Variants of a nanobody against a Bacteroidota acylphosphatase

The target was an acylphosphatase from Bacteroidota: MPVKSIFLVIAGRVQGVGYRYFAQHKAVELNLSGWVKNTPDGKVEIEATGEPENLNVFVGWMKIGPARAIIKTFAVSEITPTRTFTNFTIR

The starting binder was a nanobody of 117 residues: QLQLVESGGGLVQAGGSLRLSCTASGSADAMGWFRQGPGKEREFVASIKVSEGKTYYVDSVKGRFTISRDNAKNTLYLQMNSLKSEDTAVYYCAALTLDRGNFRSHWGKGTRVTVSS

Backbone model:
Amino acid sequence: MPVKSIFLVIAGRVQGVGYRYFAQHKAVELNLSGWVKNTPDGKVEIEATGEPENLNVFVGWMKIGPARAIIKTFAVSEITPTRTFTNFTIR
Amino acid sequence: QLQLVESGGGLVQAGGSLRLSCTASGSADAMGWFRQGPGKEREFVASIKVSEGKTYYVDSVKGRFTISRDNAKNTLYLQMNSLKSEDTAVYYCAALTLDRGNFRSHWGKGTRVTVSS
């Protein structure tokens, strides 16, 4: 059962609304590794690795977001894993 | 624990319509629908932010499905029009609550939708 890695770029009212904490909490719940960060241009970026069914549920939760988030754009791409992560961190 | 009960699933011919309901036992910050088709992983369909009413849809259902909520009844709806065979799935209600700084996911048991040609 191969793991898969994805990269997400989320824009809108997504910084200062608890989005990174929400992402970390859901990633831990879904046994995913990787990271989440705020970008200087006001977006959130995520790299996540795990089982495909857990990644699909995670992406669904990231489209929902925490209560105060307003998501305007949402991009997902599959990436080739070039690094190993052992946990899911906020950068 | 928040309880979520779905209803409204059934057998419908392609091009037809169904309306799904999900009644929650209490308040949530966001609610939505996921679905799991035969041999597939569970996927996001649509969501609504409870306080603001903002809606989000997966591209494959935009223009065909409408999510809505009756706040007085704590009931979430999914109006599904122009149904296609690829919409065949178990549809799960999901809710998000915030409890003392922790986000909690809640899931219903699902309601089956079968679209025949």

The site took in the target's helical residues Y21 to E29 and P52 to I64, a loop from G65 to A69, and a strand carrying I70 and I71. Numbering runs sequentially along each chain and follows no antibody scheme. None of these nanobodies was made or assayed, so every structure and outcome is a prediction. Each variant was compared with the best design up to that point, which we will call the reference.

We begin with S47->I, at a binder serine that rested against target I64. Of the two designs, the reference was predicted to be the better binder by far. The variant had no reliable placement on the target, which suggests that a branched side chain found too little room beside I64.

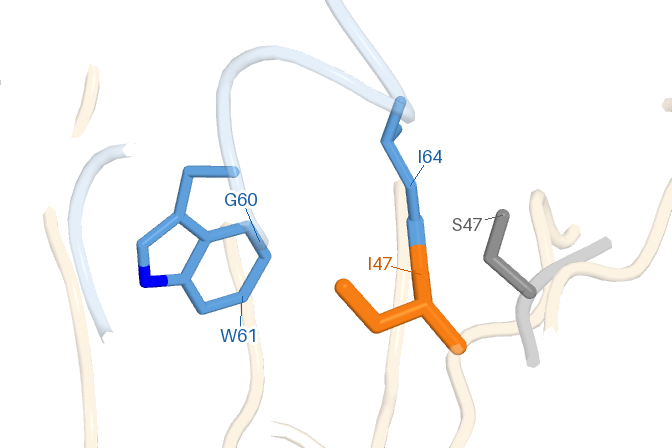
S47->I near target G60, W61 and I64, with the old side chain gray, the new one orange and target residues blue. Only one of the repeated predictions is pictured each time, with dashes for its possible hydrogen bonds; some don't hold up in repeat predictions, and the text doesn't count them.

The next variant combined K49->M, E52->M and S105->V. Binder K49 had hydrogen-bonded to the target backbone at I64, P66 and A69, E52 had grazed target A67 and I70, and S105 had hydrogen-bonded to target K26 and E29. After these changes, predicted affinity was far lower, and no dependable complex emerged. Methionine and valine cannot make those side-chain bonds, though the loss could not be assigned to one change.

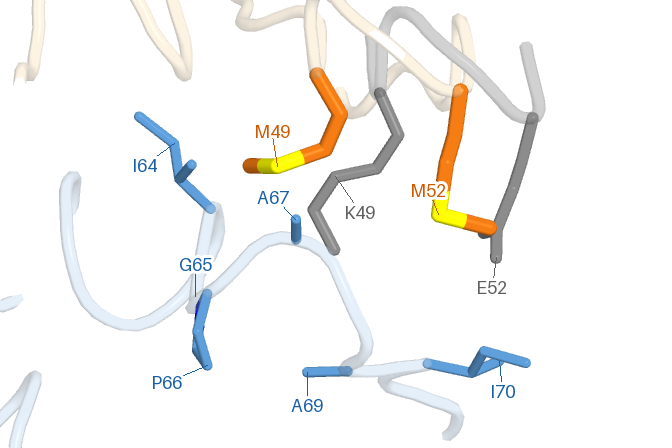
K49->M and E52->M beside the target stretch from I64 to I70.

E52->S altered only the glutamate that brushed target A67 and I70. In the prediction, this binder far outperformed the reference and replaced it. S52 made no lasting contact, while binder Y56 gained packing against target K63. Removing a long, charged side chain from a nonpolar edge may have let its neighbors settle.

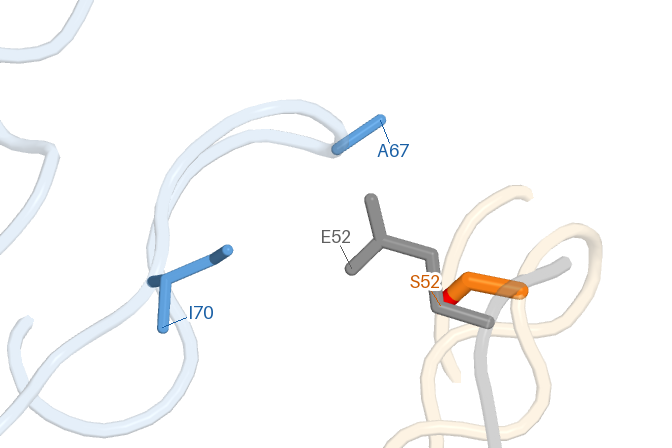
E52->S beside target A67 and I70.

With S52 in place, L98->E changed a leucine that had no stable contact with the target. Relative to the reference, it was predicted to bind better, and it was carried forward. E98 lay against target P66 and A67 and hydrogen-bonded to the A67 backbone, while the backbone of binder F103 gained a bond to target K26. These contacts may have contributed, without necessarily being essential.

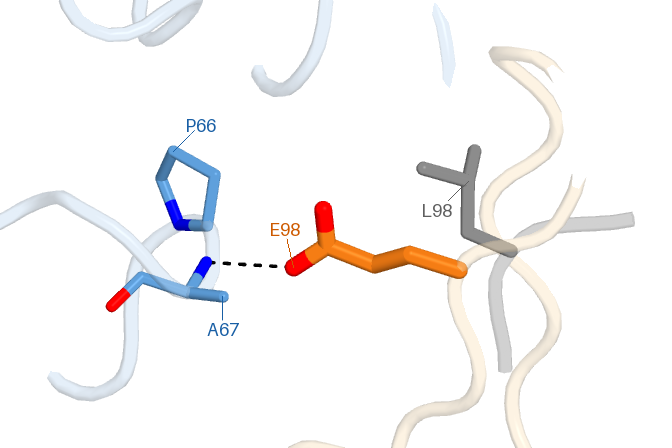
L98->E beside target P66 and A67.

A30->F enlarged an alanine that only just reached target I64. The modelled comparison strongly favored the reference. The variant found no convincing pose, perhaps because the ring crowded the target or distorted the binder's own loop.

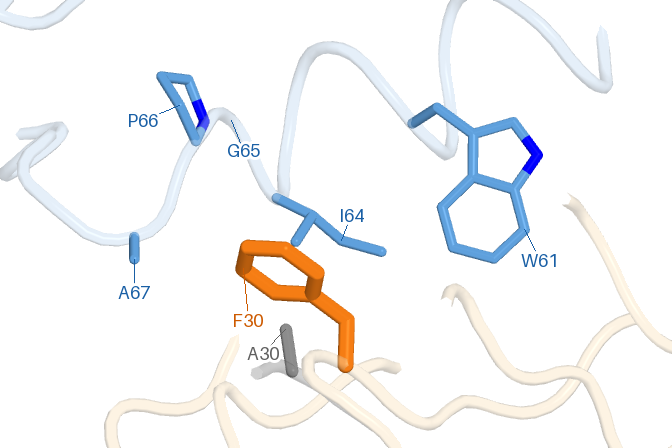
A30->F near target W61 and I64 through A67.

Then came K54->R, E98->D and R104->P together. Binder K54 had skimmed target I70, E98 had engaged target P66 and A67, and R104 had grazed target K26. Computed affinity stayed about the same, and the reference stood. R54 packed against I70 but approached the like charge of target K72, D98 lost steady contact, and P104 remained marginal. Binder D29 gained packing on target A67, so small gains and losses may have cancelled.

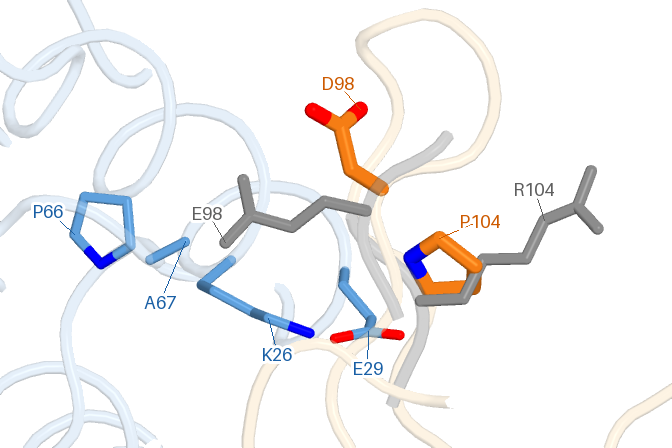
E98->D and R104->P with target K26, E29, P66 and A67.

F103->V replaced a residue that lay against target F22, H25 and P66 and made backbone hydrogen bonds to H25 and K26. This binder was predicted to fall far short of the reference. Valine kept only the packing on F22 and the bond to H25, and was probably too short to span the patch.

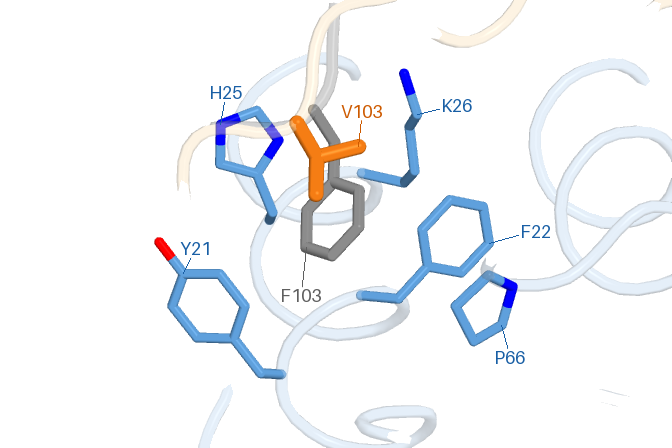
F103->V among target Y21, F22, H25, K26 and P66.

R104->W put a large aromatic group where arginine had scarcely met target K26. Relative to the reference, it was expected to bind far worse. No trustworthy pose was obtained, and so faint an original contact does not explain that. The indole may have disturbed the loop bearing binder F103 and S105.

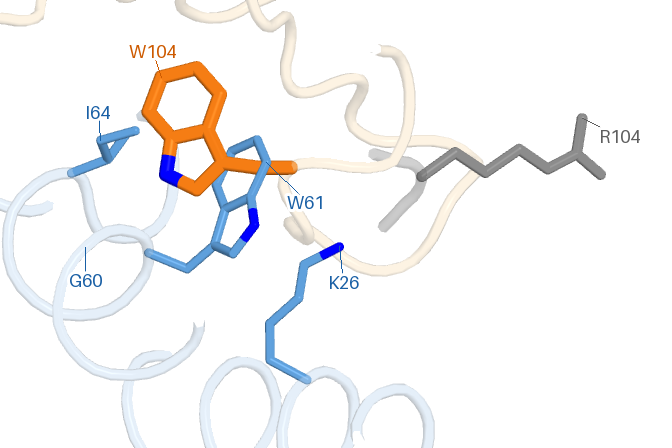
R104->W laid onto the reference pose, with target K26, G60, W61 and I64.

S105->V was next tried alone, at the serine that hydrogen-bonded to target K26 and E29 and leaned on W61. Of the pair, the reference was much the better predicted binder. Valine packed against K26 and W61 but made neither bond. Elsewhere, binder E41 gained a bond to target N56, while binder Y56 lost target K63 and F103 lost its bond to K26. The missing hydroxyl was the likeliest cause, since it suits those charged partners.

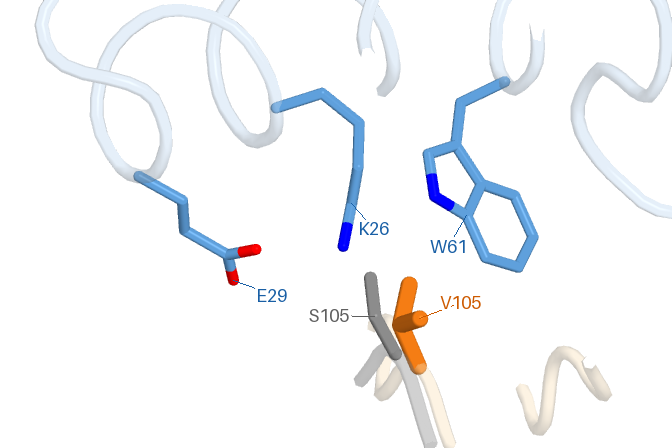
S105->V beside target K26, E29 and W61.

N102->S shortened a residue in glancing contact with target H25. Afterward, predicted affinity was about the same, and the change was not kept. Serine touched H25 just as lightly. The backbone bond from binder F103 to target K26 disappeared, which suggests that it mattered little by itself.

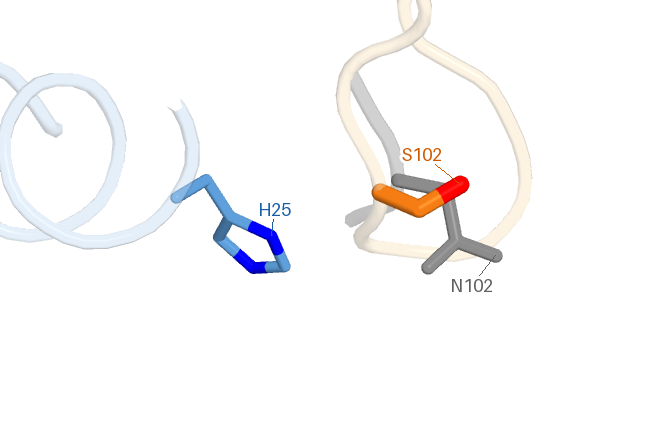
N102->S beside target H25.

A95->F added a ring to an alanine that hardly reached target W61. As modelled, it underperformed the reference. The ring made no better contact with W61, and binder F103 again lost its bond to target K26. Since that bond had just seemed dispensable, the contacts leave this result unexplained.

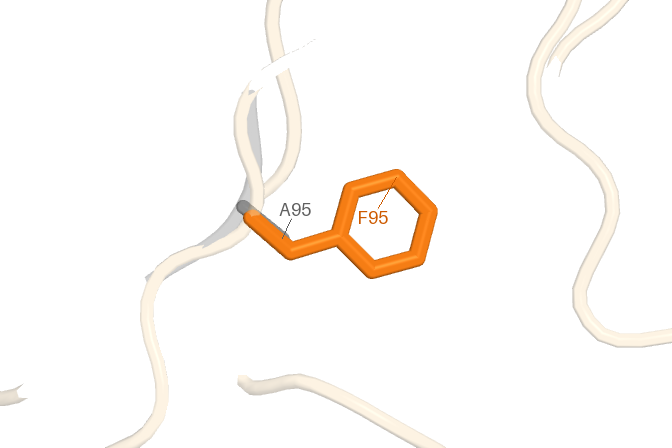
A95->F, with no target residue near enough to be drawn.

E98->R reversed the charge of the residue lying against target P66 and A67. It was predicted to bind about as well as the reference, so E98 stayed. R98 had no steady contact, binder F103 lost its bond to target K26, and binder D29 picked up packing on A67. D29 had done the same alongside D98, so it may have compensated. A negative charge at position 98 was apparently unnecessary.

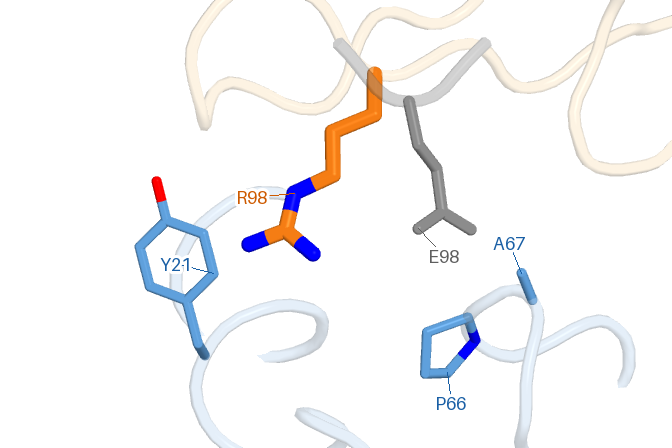
E98->R near target Y21, P66 and A67.

Another variant joined S47->I, K49->L and F103->S. Binder S47 had touched target I64, K49 had bonded to the target backbone at I64, P66 and A69, and F103 had covered target F22, H25 and P66. The prediction preferred the reference by a wide margin, and the variant could not be placed reliably. S47->I had been enough for that alone, so we learn little about the other changes.

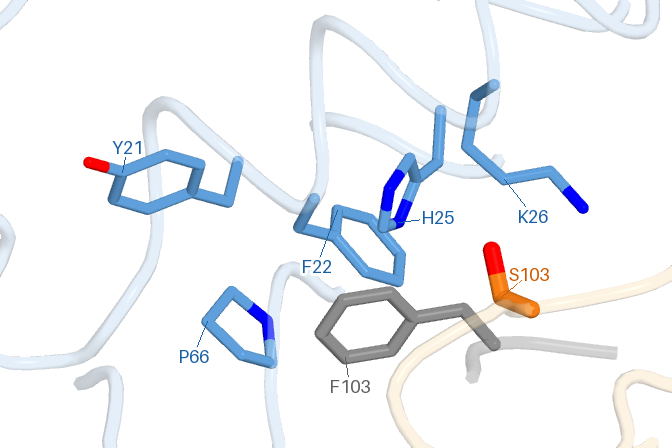
F103->S among target Y21, F22, H25, K26 and P66.

E98->F, R104->W and S105->M also came as a set. Binder E98 had met target P66 and A67, R104 had brushed target K26, and S105 had bonded to target K26 and E29. Computed affinity dropped sharply, with no credible pose. This agreed with the single changes at positions 104 and 105, and left the effect of F98 unknown.

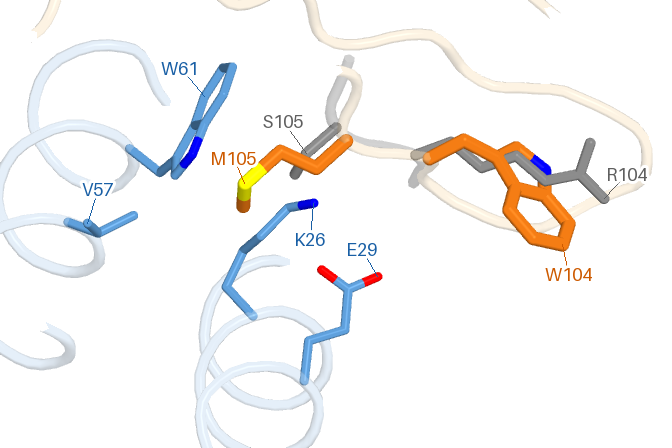
S105->M and R104->W near target K26, E29, V57 and W61.

D29->Y, K54->Y and R104->E changed binder residues that lightly touched target A67, I70 and K26, respectively. This binder was predicted to outperform the reference, and all three changes were carried forward. Y29 packed against target P66 and A67 and hydrogen-bonded to the G65 backbone. Y54 lay on target I70 and bonded to the I71 backbone, while E104 stayed peripheral. Binder F34 shifted from target I64 to W61, binder L96 gained I64, and E98 gave up its P66 packing and A67 bond. Tyrosine suits surfaces that mix nonpolar side chains with exposed backbone, but no single change could be credited.

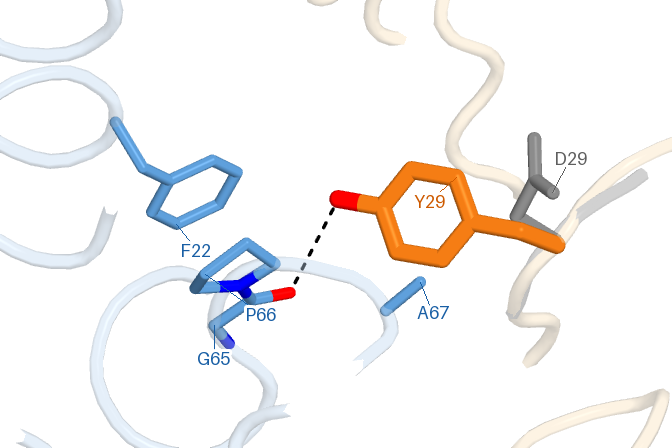
D29->Y beside target F22, G65, P66 and A67.

On this background, F103->L replaced the ring that touched target Y21, F22, H25 and P66. It was expected to bind much like the reference, which was retained. Leucine packed against F22, H25 and K26 and kept the backbone bond to H25. Set beside the valine result, this suggests that hydrophobic reach mattered more than aromaticity.

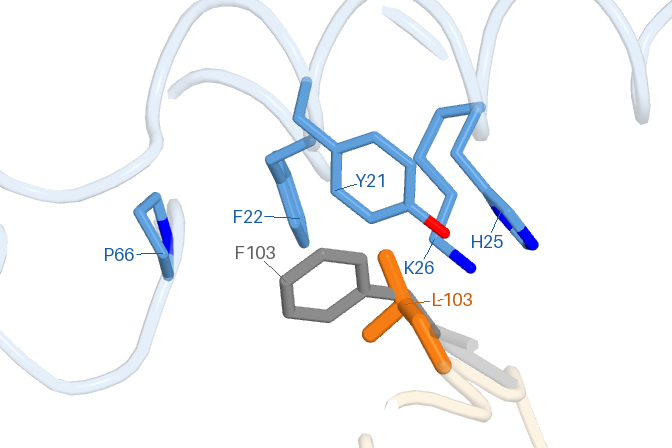
F103->L among target Y21, F22, H25, K26 and P66.

Y54->R exchanged the tyrosine that lay on target I70 and bonded to the I71 backbone. Neither design was clearly the better predicted binder, and Y54 stayed. Arginine kept the packing but lost the bond, while binder K49 gained one to the target A67 backbone. A long side chain against I70 may have been sufficient.

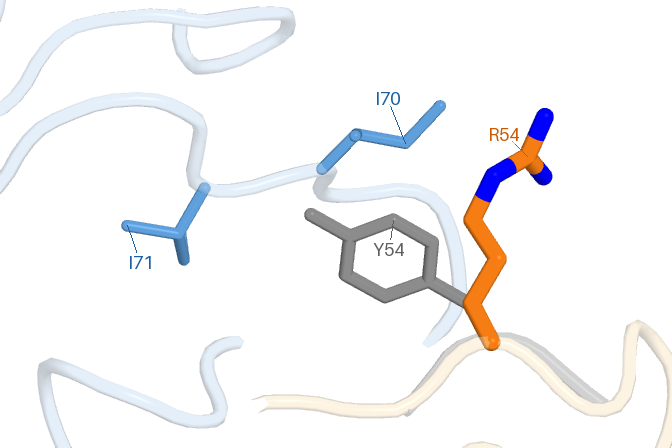
Y54->R beside target I70 and I71.

L96->W enlarged a leucine nestled among target F22, W61 and I64. After this change, predicted affinity was far lower. Tryptophan kept W61 and I64 but lost F22. Binder Y29 gained target I64 and F103 gained W61, whereas binder F34 lost W61 and E41 lost target P52 and E53. Such scattered shifts suggest that the oversized ring displaced the binder.

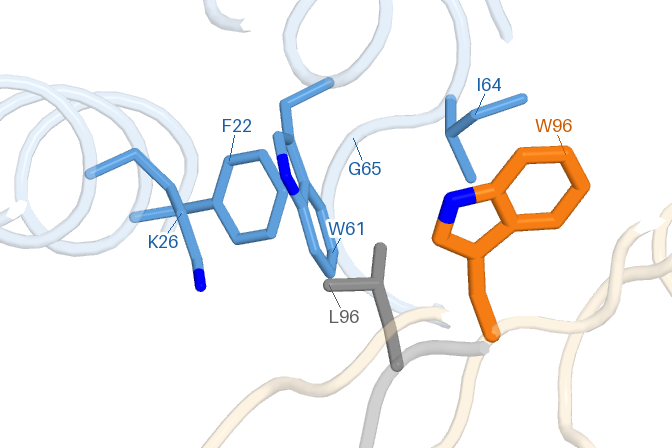
L96->W among target F22, K26, W61, I64 and G65.

The best design overall carried D29->Y, E52->S, K54->Y, L98->E and R104->E. It was predicted to bind far better than the start, with a confidently modelled interface.

Its sequence was: QLQLVESGGGLVQAGGSLRLSCTASGSAYAMGWFRQGPGKEREFVASIKVSSGYTYYVDSVKGRFTISRDNAKNTLYLQMNSLKSEDTAVYYCAALTEDRGNFESHWGKGTRVTVSS

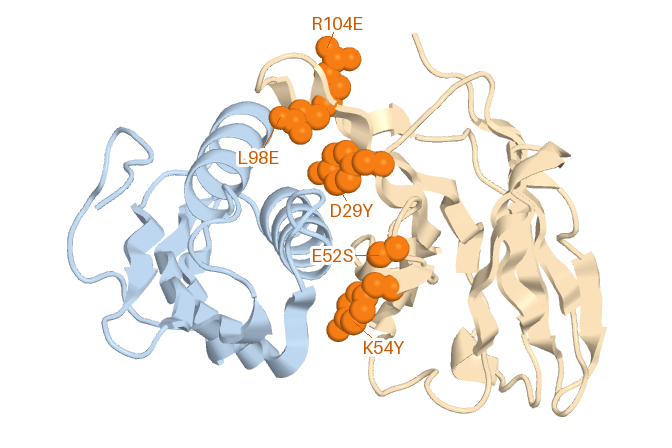
The whole final complex, with the target pale blue, the binder pale orange and side chains that differ from the start as orange spheres.

So what did this target want? The predictions favored a hydrophobic face, made of binder F34, F44, A94, L96 and W107, over the target helix from V57 to I64. They favored leucine over tryptophan at binder position 96, and phenylalanine or leucine at 103 against target F22 and H25. Around that core they favored a small serine at 47 and a serine at 105 to bond with target K26 and E29. Binder K49 gripped the target loop's backbone, although it was never changed alone.

At the rim, the predictions favored serine over glutamate at binder position 52 and, as part of one combined set, tyrosines at 29 and 54, with arginine serving about as well at 54. Glutamate was preferred to leucine at 98, but arginine matched it. They argued against extra bulk at 30, 47, 95 and 96, tryptophan at 104, a short side chain at 103, and giving up the hydroxyl at 105.